# Antibody Fv mutants against a Paraburkholderia beta flower protein

A loop tyrosine, flanked by alanine and proline, sits at the centre of the modelled binding site on the 4-fold beta flower protein from Paraburkholderia. The binder is an antibody Fv with a heavy chain (HC) and a light chain (LC). All structures and binding effects here come from computational prediction, not laboratory measurement.

Target sequence: MDRLWTCGGRSLGYRDGDDLWTHDGRHVGRFVGNEVFDRNGRYLGEMMGTSRLVTSQKKIGLVRDGFVPRASRPITTTRYDYSAYPMDDGFEDFPAPENIGG

Starting design: VH: EVQLVQSGAEVKKPGASVKVSCKASGYTFTDYSIHWVRQAPGQGLEWIGGIFLKFNGRKYRQKFQGRVTMTADTSTSTVYMELSSLRSEDTAVYYCARLDYLKVSGNHPTGLDVWGQGTLVTVSS VL: DVQVTQSPSSLSASVGDRVTITCRSSQSFLESNRVNFLSWYLHKPGKAPQLLIYEVSNRASGVPDRFSGSGSGTDFTLTISSLQPEDFATYYCMQENDGSLTFGQGTKVEIK

Structure prediction before any mutation:
Amino acid sequence: MDRLWTCGGRSLGYRDGDDLWTHDGRHVGRFVGNEVFDRNGRYLGEMMGTSRLVTSQKKIGLVRDGFVPRASRPITTTRYDYSAYPMDDGFEDFPAPENIGG
Amino acid sequence: EVQLVQSGAEVKKPGASVKVSCKASGYTFTDYSIHWVRQAPGQGLEWIGGIFLKFNGRKYRQKFQGRVTMTADTSTSTVYMELSSLRSEDTAVYYCARLDYLKVSGNHPTGLDVWGQGTLVTVSS
Amino acid sequence: DVQVTQSPSSLSASVGDRVTITCRSSQSFLESNRVNFLSWYLHKPGKAPQLLIYEVSNRASGVPDRFSGSGSGTDFTLTISSLQPEDFATYYCMQENDGSLTFGQGTKVEIK
């Protein structure tokens, strides 16, 4: 399982296979390649390097097949946030874990 | 082998510009930010700015805002720092160095672990 | 912007001495629940700076164990437990914050 932060440095959760899990145990996303989609199949963002997620503004509104979230997992240990990675125009930060439905 | 190799020394007059290059090799160029740090005679290390290559982001120290531009050529794995409106106090050795913003594991340092050899820029009338 | 203040500005020491250098950051990353990307460098004239310590207390590869870093909150220390002839140099701490870097003013360690 690979720990993940937003590009703005927020500790988010982890990747397990093709699934995005928040630290509070919610199954909030599914990876298709480097891109992440929510339960309704709406684009959330994409991998930036090995540990960060970012949202490309030009891809907002992309749709794929949705999914039924898997059963909640136990809460994992919280981790410290990281420093923000500076972004140019056309990108914005990935949603904080409290702002992702699921 | 990871290396940052800088262009040679420059002599400039006040009011001119200088463009120093930093060629990276031995690692995935876009995985690290590149920062420029200078040392004037008798002074400490001073951060000028950095370029964040995944999304072409830039941060400059406020003192240099408006006088510095950092660019990259990914096809040659080279970063450039251009400093304009040169003054005698810009005489310094200029270093490039890399910083790992994409990896936060203990396997790689999260400080400036690889530095270029330095480029002396002399500004004199 | 984060400000970083280093002390002392210089010190004189003999081979074998224990040396401590302190660094104070204007921002605490512990209170903001953030990893502290504070690092220490060694710099000799005519050479590029060398990373010694990253993330407060981790030694970089190849750095002797006589170098250690510690601290939390706003106060950080570099310790050289037994100074060697090659350790006479200027030392810098550096704080990273959201892509911006700030160096301390430096501490010159001179032979007594």

Numbering runs sequentially along each chain, without an antibody scheme. Binder residues are marked HC or LC, and unmarked residues belong to the target. In the starting model, the HC gathers around that tyrosine, Tyr85, along with Pro86 and the strand residue Met48. The LC follows the loop from Tyr80 to Ala84. Each mutant is compared with the parent, the best design up to that point.

## HC valine 104 to tyrosine

Once HC valine 104 is changed to tyrosine, the predicted interaction with the target is weakened. In the parent, this CDR-H3 valine rests against Trp5 and Tyr82. A bulky ring may not fit beside those aromatics, but the mutant has no reliable pose to confirm this.

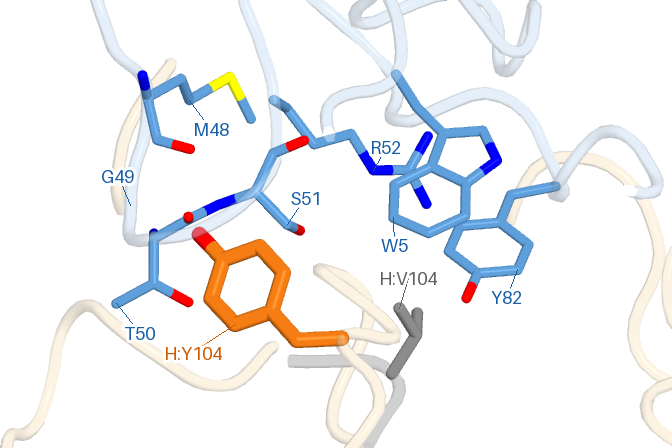
HC valine 104 to tyrosine, overlaid on the parent's pose, with the old side chain gray, the new one orange and target residues, including Trp5 and Tyr82, blue. In every panel, a dashed line is a polar contact in that particular model; the text follows the consensus of the predictions, so the two can differ.

## LC asparagine 33 to histidine

The mutant with LC asparagine 33 to histidine shows diminished predicted binding. The CDR-L1 asparagine lies against Tyr80 and shares a backbone hydrogen bond with Asp81. Histidine could in principle keep that bond, which suggests a problem of side-chain fit, although its placement is uncertain.

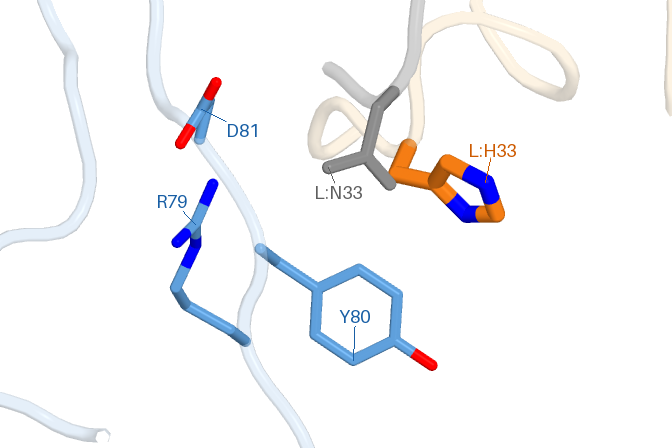
LC asparagine 33 to histidine, with Arg79, Tyr80 and Asp81.

## LC phenylalanine 37 to leucine

The computed outcome of LC phenylalanine 37 to leucine is a loss in target engagement. The parent's CDR-L1 ring packs against Tyr82 and Ser83. Leucine is hydrophobic too, but lacks the broad, flat face that probably suits this stretch. Its own contacts cannot be assigned with confidence.

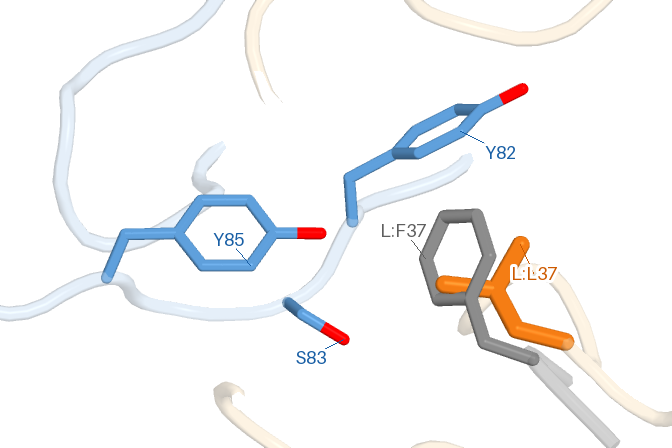
LC phenylalanine 37 to leucine, with Tyr82, Ser83 and Tyr85.

## LC glycine 99 to proline

LC glycine 99 to proline reads as a large loss in predicted affinity. The CDR-L3 glycine only grazes Ser83, Ala84 and Pro86, so its value may lie in its small size or backbone freedom. Proline takes away both, and the model finds no dependable arrangement for the complex.

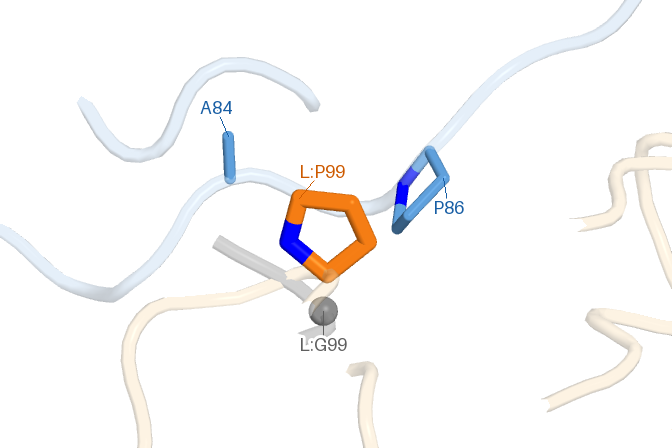
LC glycine 99 to proline, overlaid on the parent's pose, with Ala84 and Pro86.

## HC phenylalanine 55 to methionine

The complex bearing HC phenylalanine 55 to methionine is predicted to be tighter than the parent's. The CDR-H2 phenylalanine contacts Met48, Val54 and Phe91. Methionine keeps these, reaches Tyr85 and Met87, and adds a backbone hydrogen bond with Asp88. Nearby, HC Lys54 now meets Met48, and HC Asn56 hydrogen-bonds to Asp88.

A flexible nonpolar chain seems to follow this hydrophobic patch better than a rigid ring does. This mutant becomes the parent.

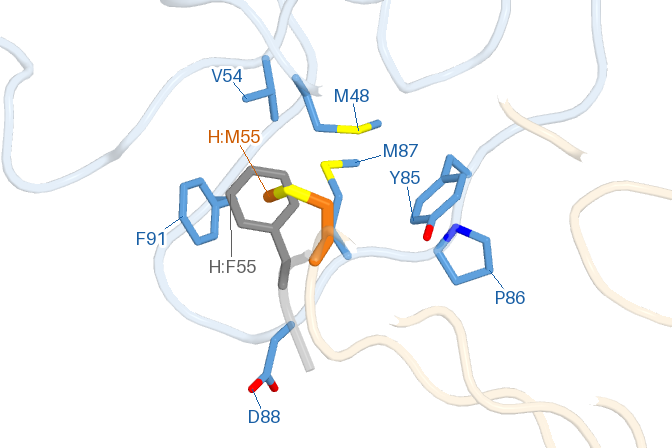
HC phenylalanine 55 to methionine, with Met48, Val54, Tyr85, Met87, Asp88 and Phe91.

## HC phenylalanine 52 to glutamine

Once HC phenylalanine 52 is changed to glutamine, the modelled interaction is severely undermined. This CDR-H2 ring lies against Tyr85 and Pro86, and both tyrosine and proline are good stacking partners for aromatics. A polar amide probably cannot replace that surface, and the mutant yields no trustworthy pose.

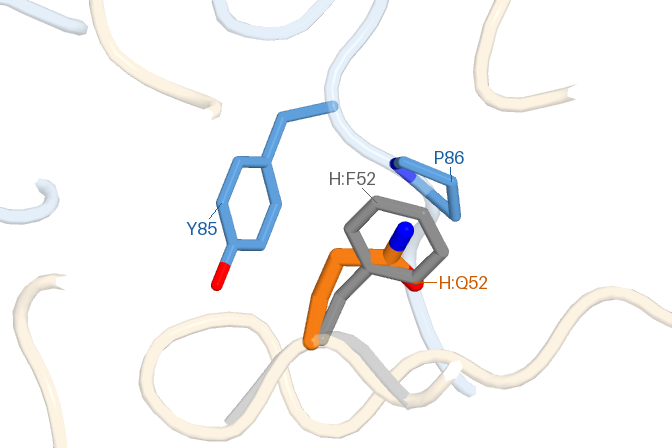
HC phenylalanine 52 to glutamine, overlaid on the parent's pose, with Tyr85 and Pro86.

## LC asparagine 33 to isoleucine

In the mutant with LC asparagine 33 to isoleucine, predicted binding is greatly diminished. Isoleucine branches close to the main chain and may disfavor the loop shape that lets asparagine meet Tyr80 and pair with the Asp81 backbone. The complex is too uncertain to show whether either contact survives.

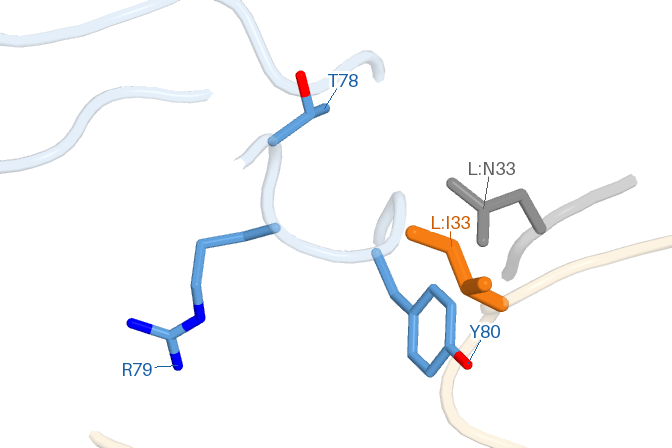
LC asparagine 33 to isoleucine, overlaid on the parent's pose, with Thr78, Arg79 and Tyr80.

## HC phenylalanine 52 to methionine

The predicted outcome of HC phenylalanine 52 to methionine is a large loss in engagement. The ring that covers Tyr85 and Pro86 is gone, and no clear binding arrangement emerges. Since polar glutamine and nonpolar methionine both fare badly, this position appears to need aromatic shape as well as hydrophobicity.

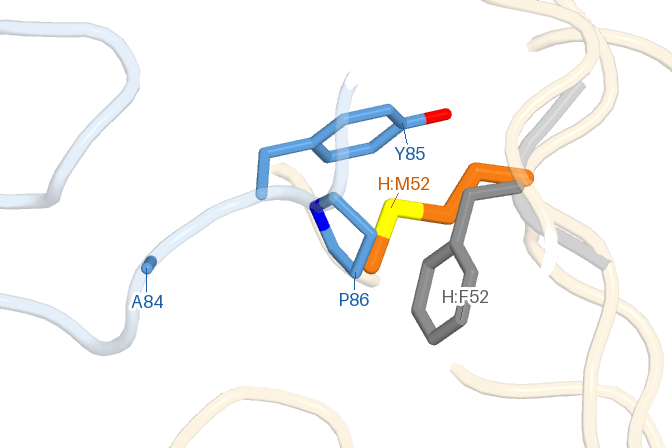
HC phenylalanine 52 to methionine, overlaid on the parent's pose, with Ala84, Tyr85 and Pro86.

## LC glycine 99 to isoleucine

For LC glycine 99 to isoleucine, the expectation is a large drop in affinity. Glycine brushes Ala84 and Pro86 in this parent, while the mutant cannot be placed reliably. Like proline, isoleucine adds bulk and restricts the backbone, and these mutants do not separate the two effects.

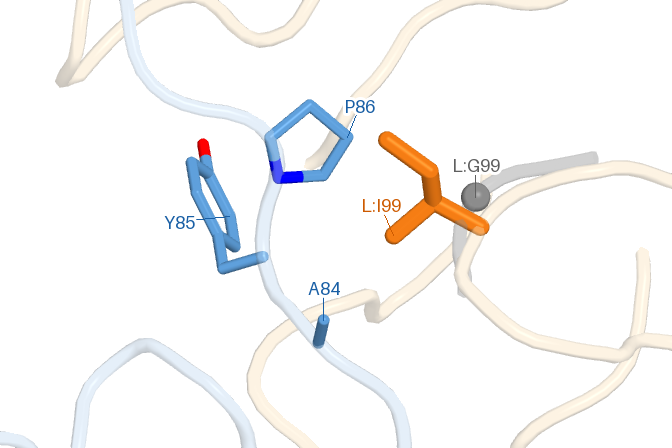
LC glycine 99 to isoleucine, overlaid on the parent's pose, with Ala84, Tyr85 and Pro86.

## LC arginine 34 to tyrosine

LC arginine 34 to tyrosine reads as a loss in predicted affinity. The CDR-L1 arginine hydrogen-bonds to Ser83, whereas tyrosine finds no lasting partner. HC Met55 also loses contact with Val54, and LC Asn33 with Tyr80. A stiff ring may be unable to reproduce the reach of arginine's long, flexible side chain.

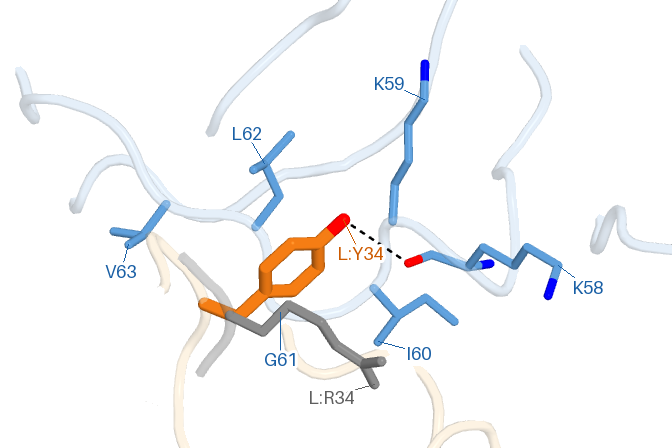
LC arginine 34 to tyrosine, with the parent overlaid on the mutant's pose and target residues Lys58 through Val63.

## LC asparagine 33 to tyrosine

The complex bearing LC asparagine 33 to tyrosine is modelled as looser than the parent's. The backbone bond with Asp81 survives, but the packing against Tyr80 does not. Elsewhere, LC Arg34 gains contact with Tyr82, while HC Asn56 loses its bond to Asp88. Taken with histidine and isoleucine, this suggests that a compact polar residue fits best beside Tyr80.

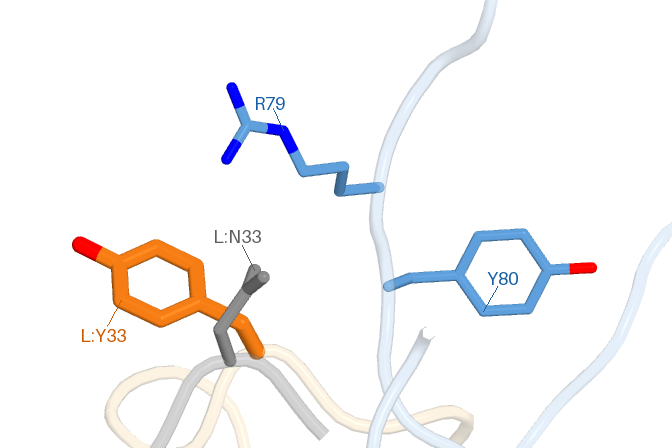
LC asparagine 33 to tyrosine, with Arg79 and Tyr80.

## LC aspartate 98 to tryptophan

The edit here is LC aspartate 98 to tryptophan, and predicted binding worsens sharply. The CDR-L3 aspartate sits against Ala84 and hydrogen-bonds to its backbone. Tryptophan removes the carboxylate acceptor and adds a large ring. Either could be responsible, and there is no dependable pose to settle which.

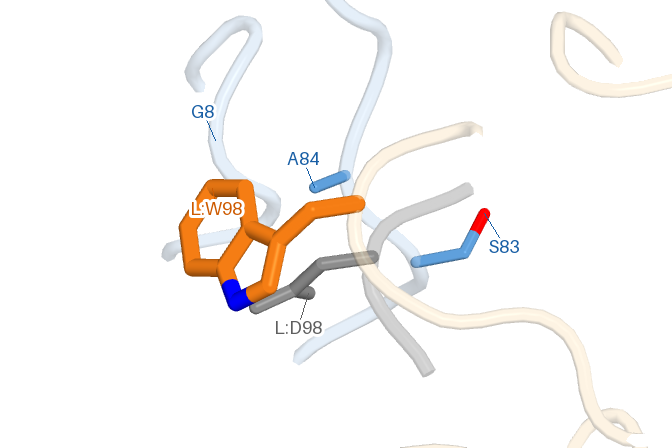
LC aspartate 98 to tryptophan, with Gly8, Ser83 and Ala84.

## HC glycine 57 to threonine

Once HC glycine 57 is changed to threonine, the predicted interaction is strengthened. The CDR-H2 glycine only skims Pro86, Met87 and Asp88. Threonine packs against them and hydrogen-bonds to the Pro86 backbone, apparently filling unused space with a small side chain that offers both a methyl and a hydroxyl.

The gain comes even though HC Met55 and HC Asn56 lose their hydrogen bonds with Asp88, and HC Met55 no longer contacts Val54. This mutant becomes the parent, retaining HC Met55.

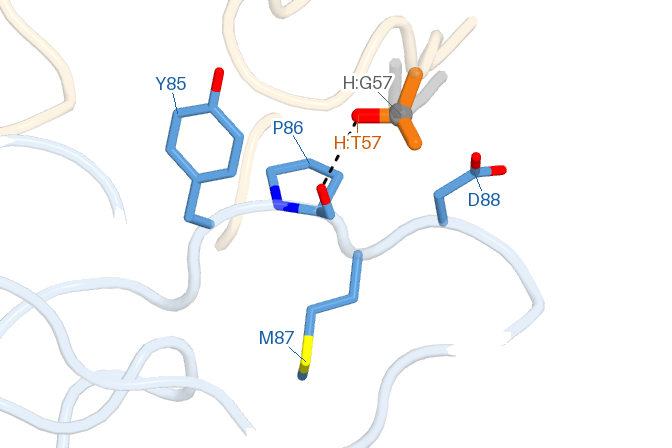
HC glycine 57 to threonine, with Tyr85, Pro86, Met87 and Asp88.

## HC tyrosine 101 to methionine

The mutant with HC tyrosine 101 to methionine shows enhanced predicted binding. The CDR-H3 tyrosine packs against Ala84 and Tyr85, hydrogen-bonds to the Ala84 backbone, and bonds through its own backbone to the strand residue Arg52. Methionine keeps the Arg52 bond and Tyr85 packing but gives up Ala84.

The contacts alone do not explain the gain, though a slimmer chain may settle more easily beside Tyr85. The edit is carried into the parent.

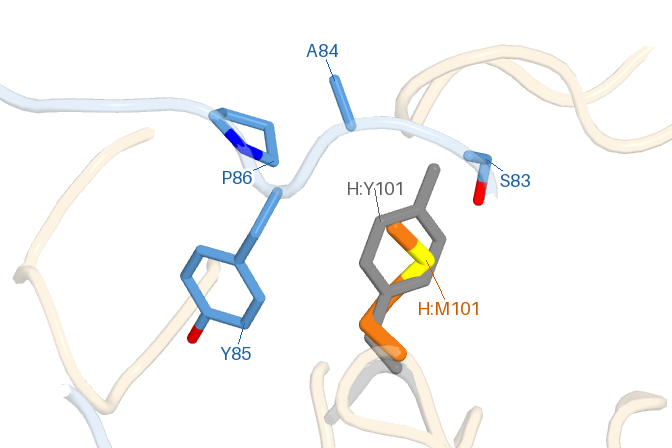
HC tyrosine 101 to methionine, with Ser83, Ala84, Tyr85 and Pro86.

## LC arginine 34 to histidine

The computed outcome of LC arginine 34 to histidine is a large loss in engagement. In this parent, arginine lies against Asp81, where its positive charge may help. The shorter, mostly neutral histidine holds no stable contact, and the binder shifts on the target. HC Leu102 loses contact with Met48, and both LC Asn33 and LC Val35 lose their packing against Tyr80.

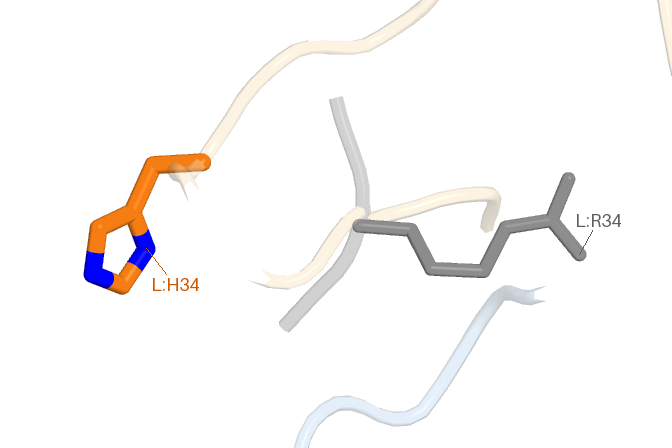
LC arginine 34 to histidine, with the parent overlaid on the mutant's pose and no target residue near enough to draw.

## LC arginine 34 to leucine

For LC arginine 34 to leucine, the expectation is a steep fall in affinity. The arginine beside Asp81 gives way to a shorter, nonpolar side chain, and the mutant's position on the target is unresolved. As with tyrosine and histidine, the loss of a long, flexible, positively charged side chain is a plausible cause.

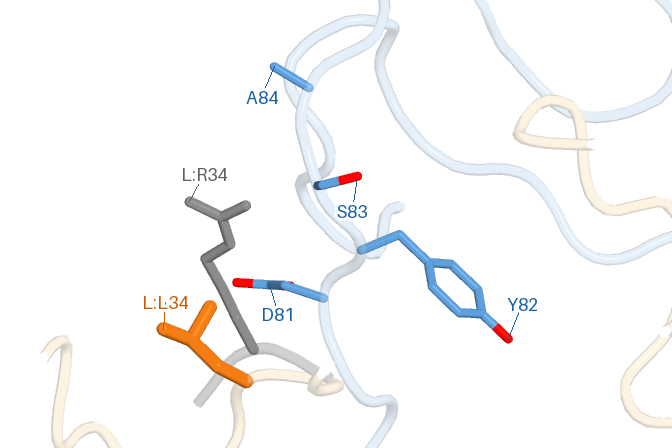
LC arginine 34 to leucine, with Asp81, Tyr82, Ser83 and Ala84.

## The resulting design

The best design in the series combines HC phenylalanine 55 to methionine, HC glycine 57 to threonine and HC tyrosine 101 to methionine, with the LC unchanged. Its predicted binding is far better than the starting design's, and its interface is modelled with confidence.

Final design: VH: EVQLVQSGAEVKKPGASVKVSCKASGYTFTDYSIHWVRQAPGQGLEWIGGIFLKMNTRKYRQKFQGRVTMTADTSTSTVYMELSSLRSEDTAVYYCARLDMLKVSGNHPTGLDVWGQGTLVTVSS VL: DVQVTQSPSSLSASVGDRVTITCRSSQSFLESNRVNFLSWYLHKPGKAPQLLIYEVSNRASGVPDRFSGSGSGTDFTLTISSLQPEDFATYYCMQENDGSLTFGQGTKVEIK

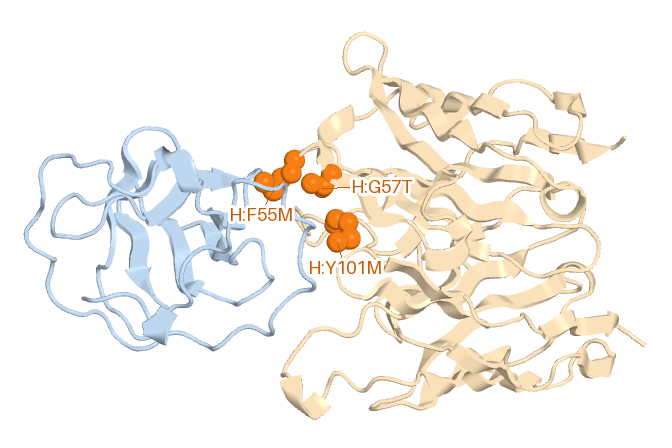
The whole final complex, with the target pale blue, the binder pale orange and the side chains that differ from the start as orange spheres.

## What this target wants from a binder

The predictions favor a binder that follows the loop from Tyr80 to Asp88 and covers the neighboring hydrophobic patch. On the HC, that means an aromatic ring at 52 against Tyr85 and Pro86, a flexible nonpolar chain at 55 among Met48, Tyr85, Met87 and Phe91, and another at 101 beside Tyr85. A small hydroxyl-bearing residue at HC 57 reaches the Pro86 backbone. HC Leu53, HC Lys54 and HC Leu102 also contact Tyr85, although no mutant tests them.

On the LC, the predictions favor a compact amide at 33, arginine at 34, an aromatic ring at 37, a small hydrogen-bond acceptor at 98 and glycine at 99. In the final model, LC Asn33 and LC Val35 pair with the Asp81 backbone, and LC Glu96 hydrogen-bonds to Ser83.

They disfavor added bulk at LC 33, LC 98, LC 99 and HC 104, removal of the rings at HC 52 and LC 37, and replacement of LC Arg34. Each position needs to be judged in its own setting: methionine in place of phenylalanine is predicted to help at HC 55 but hurt at HC 52, and a glycine with little contact leaves room for threonine at HC 57 but tolerates neither replacement tried at LC 99.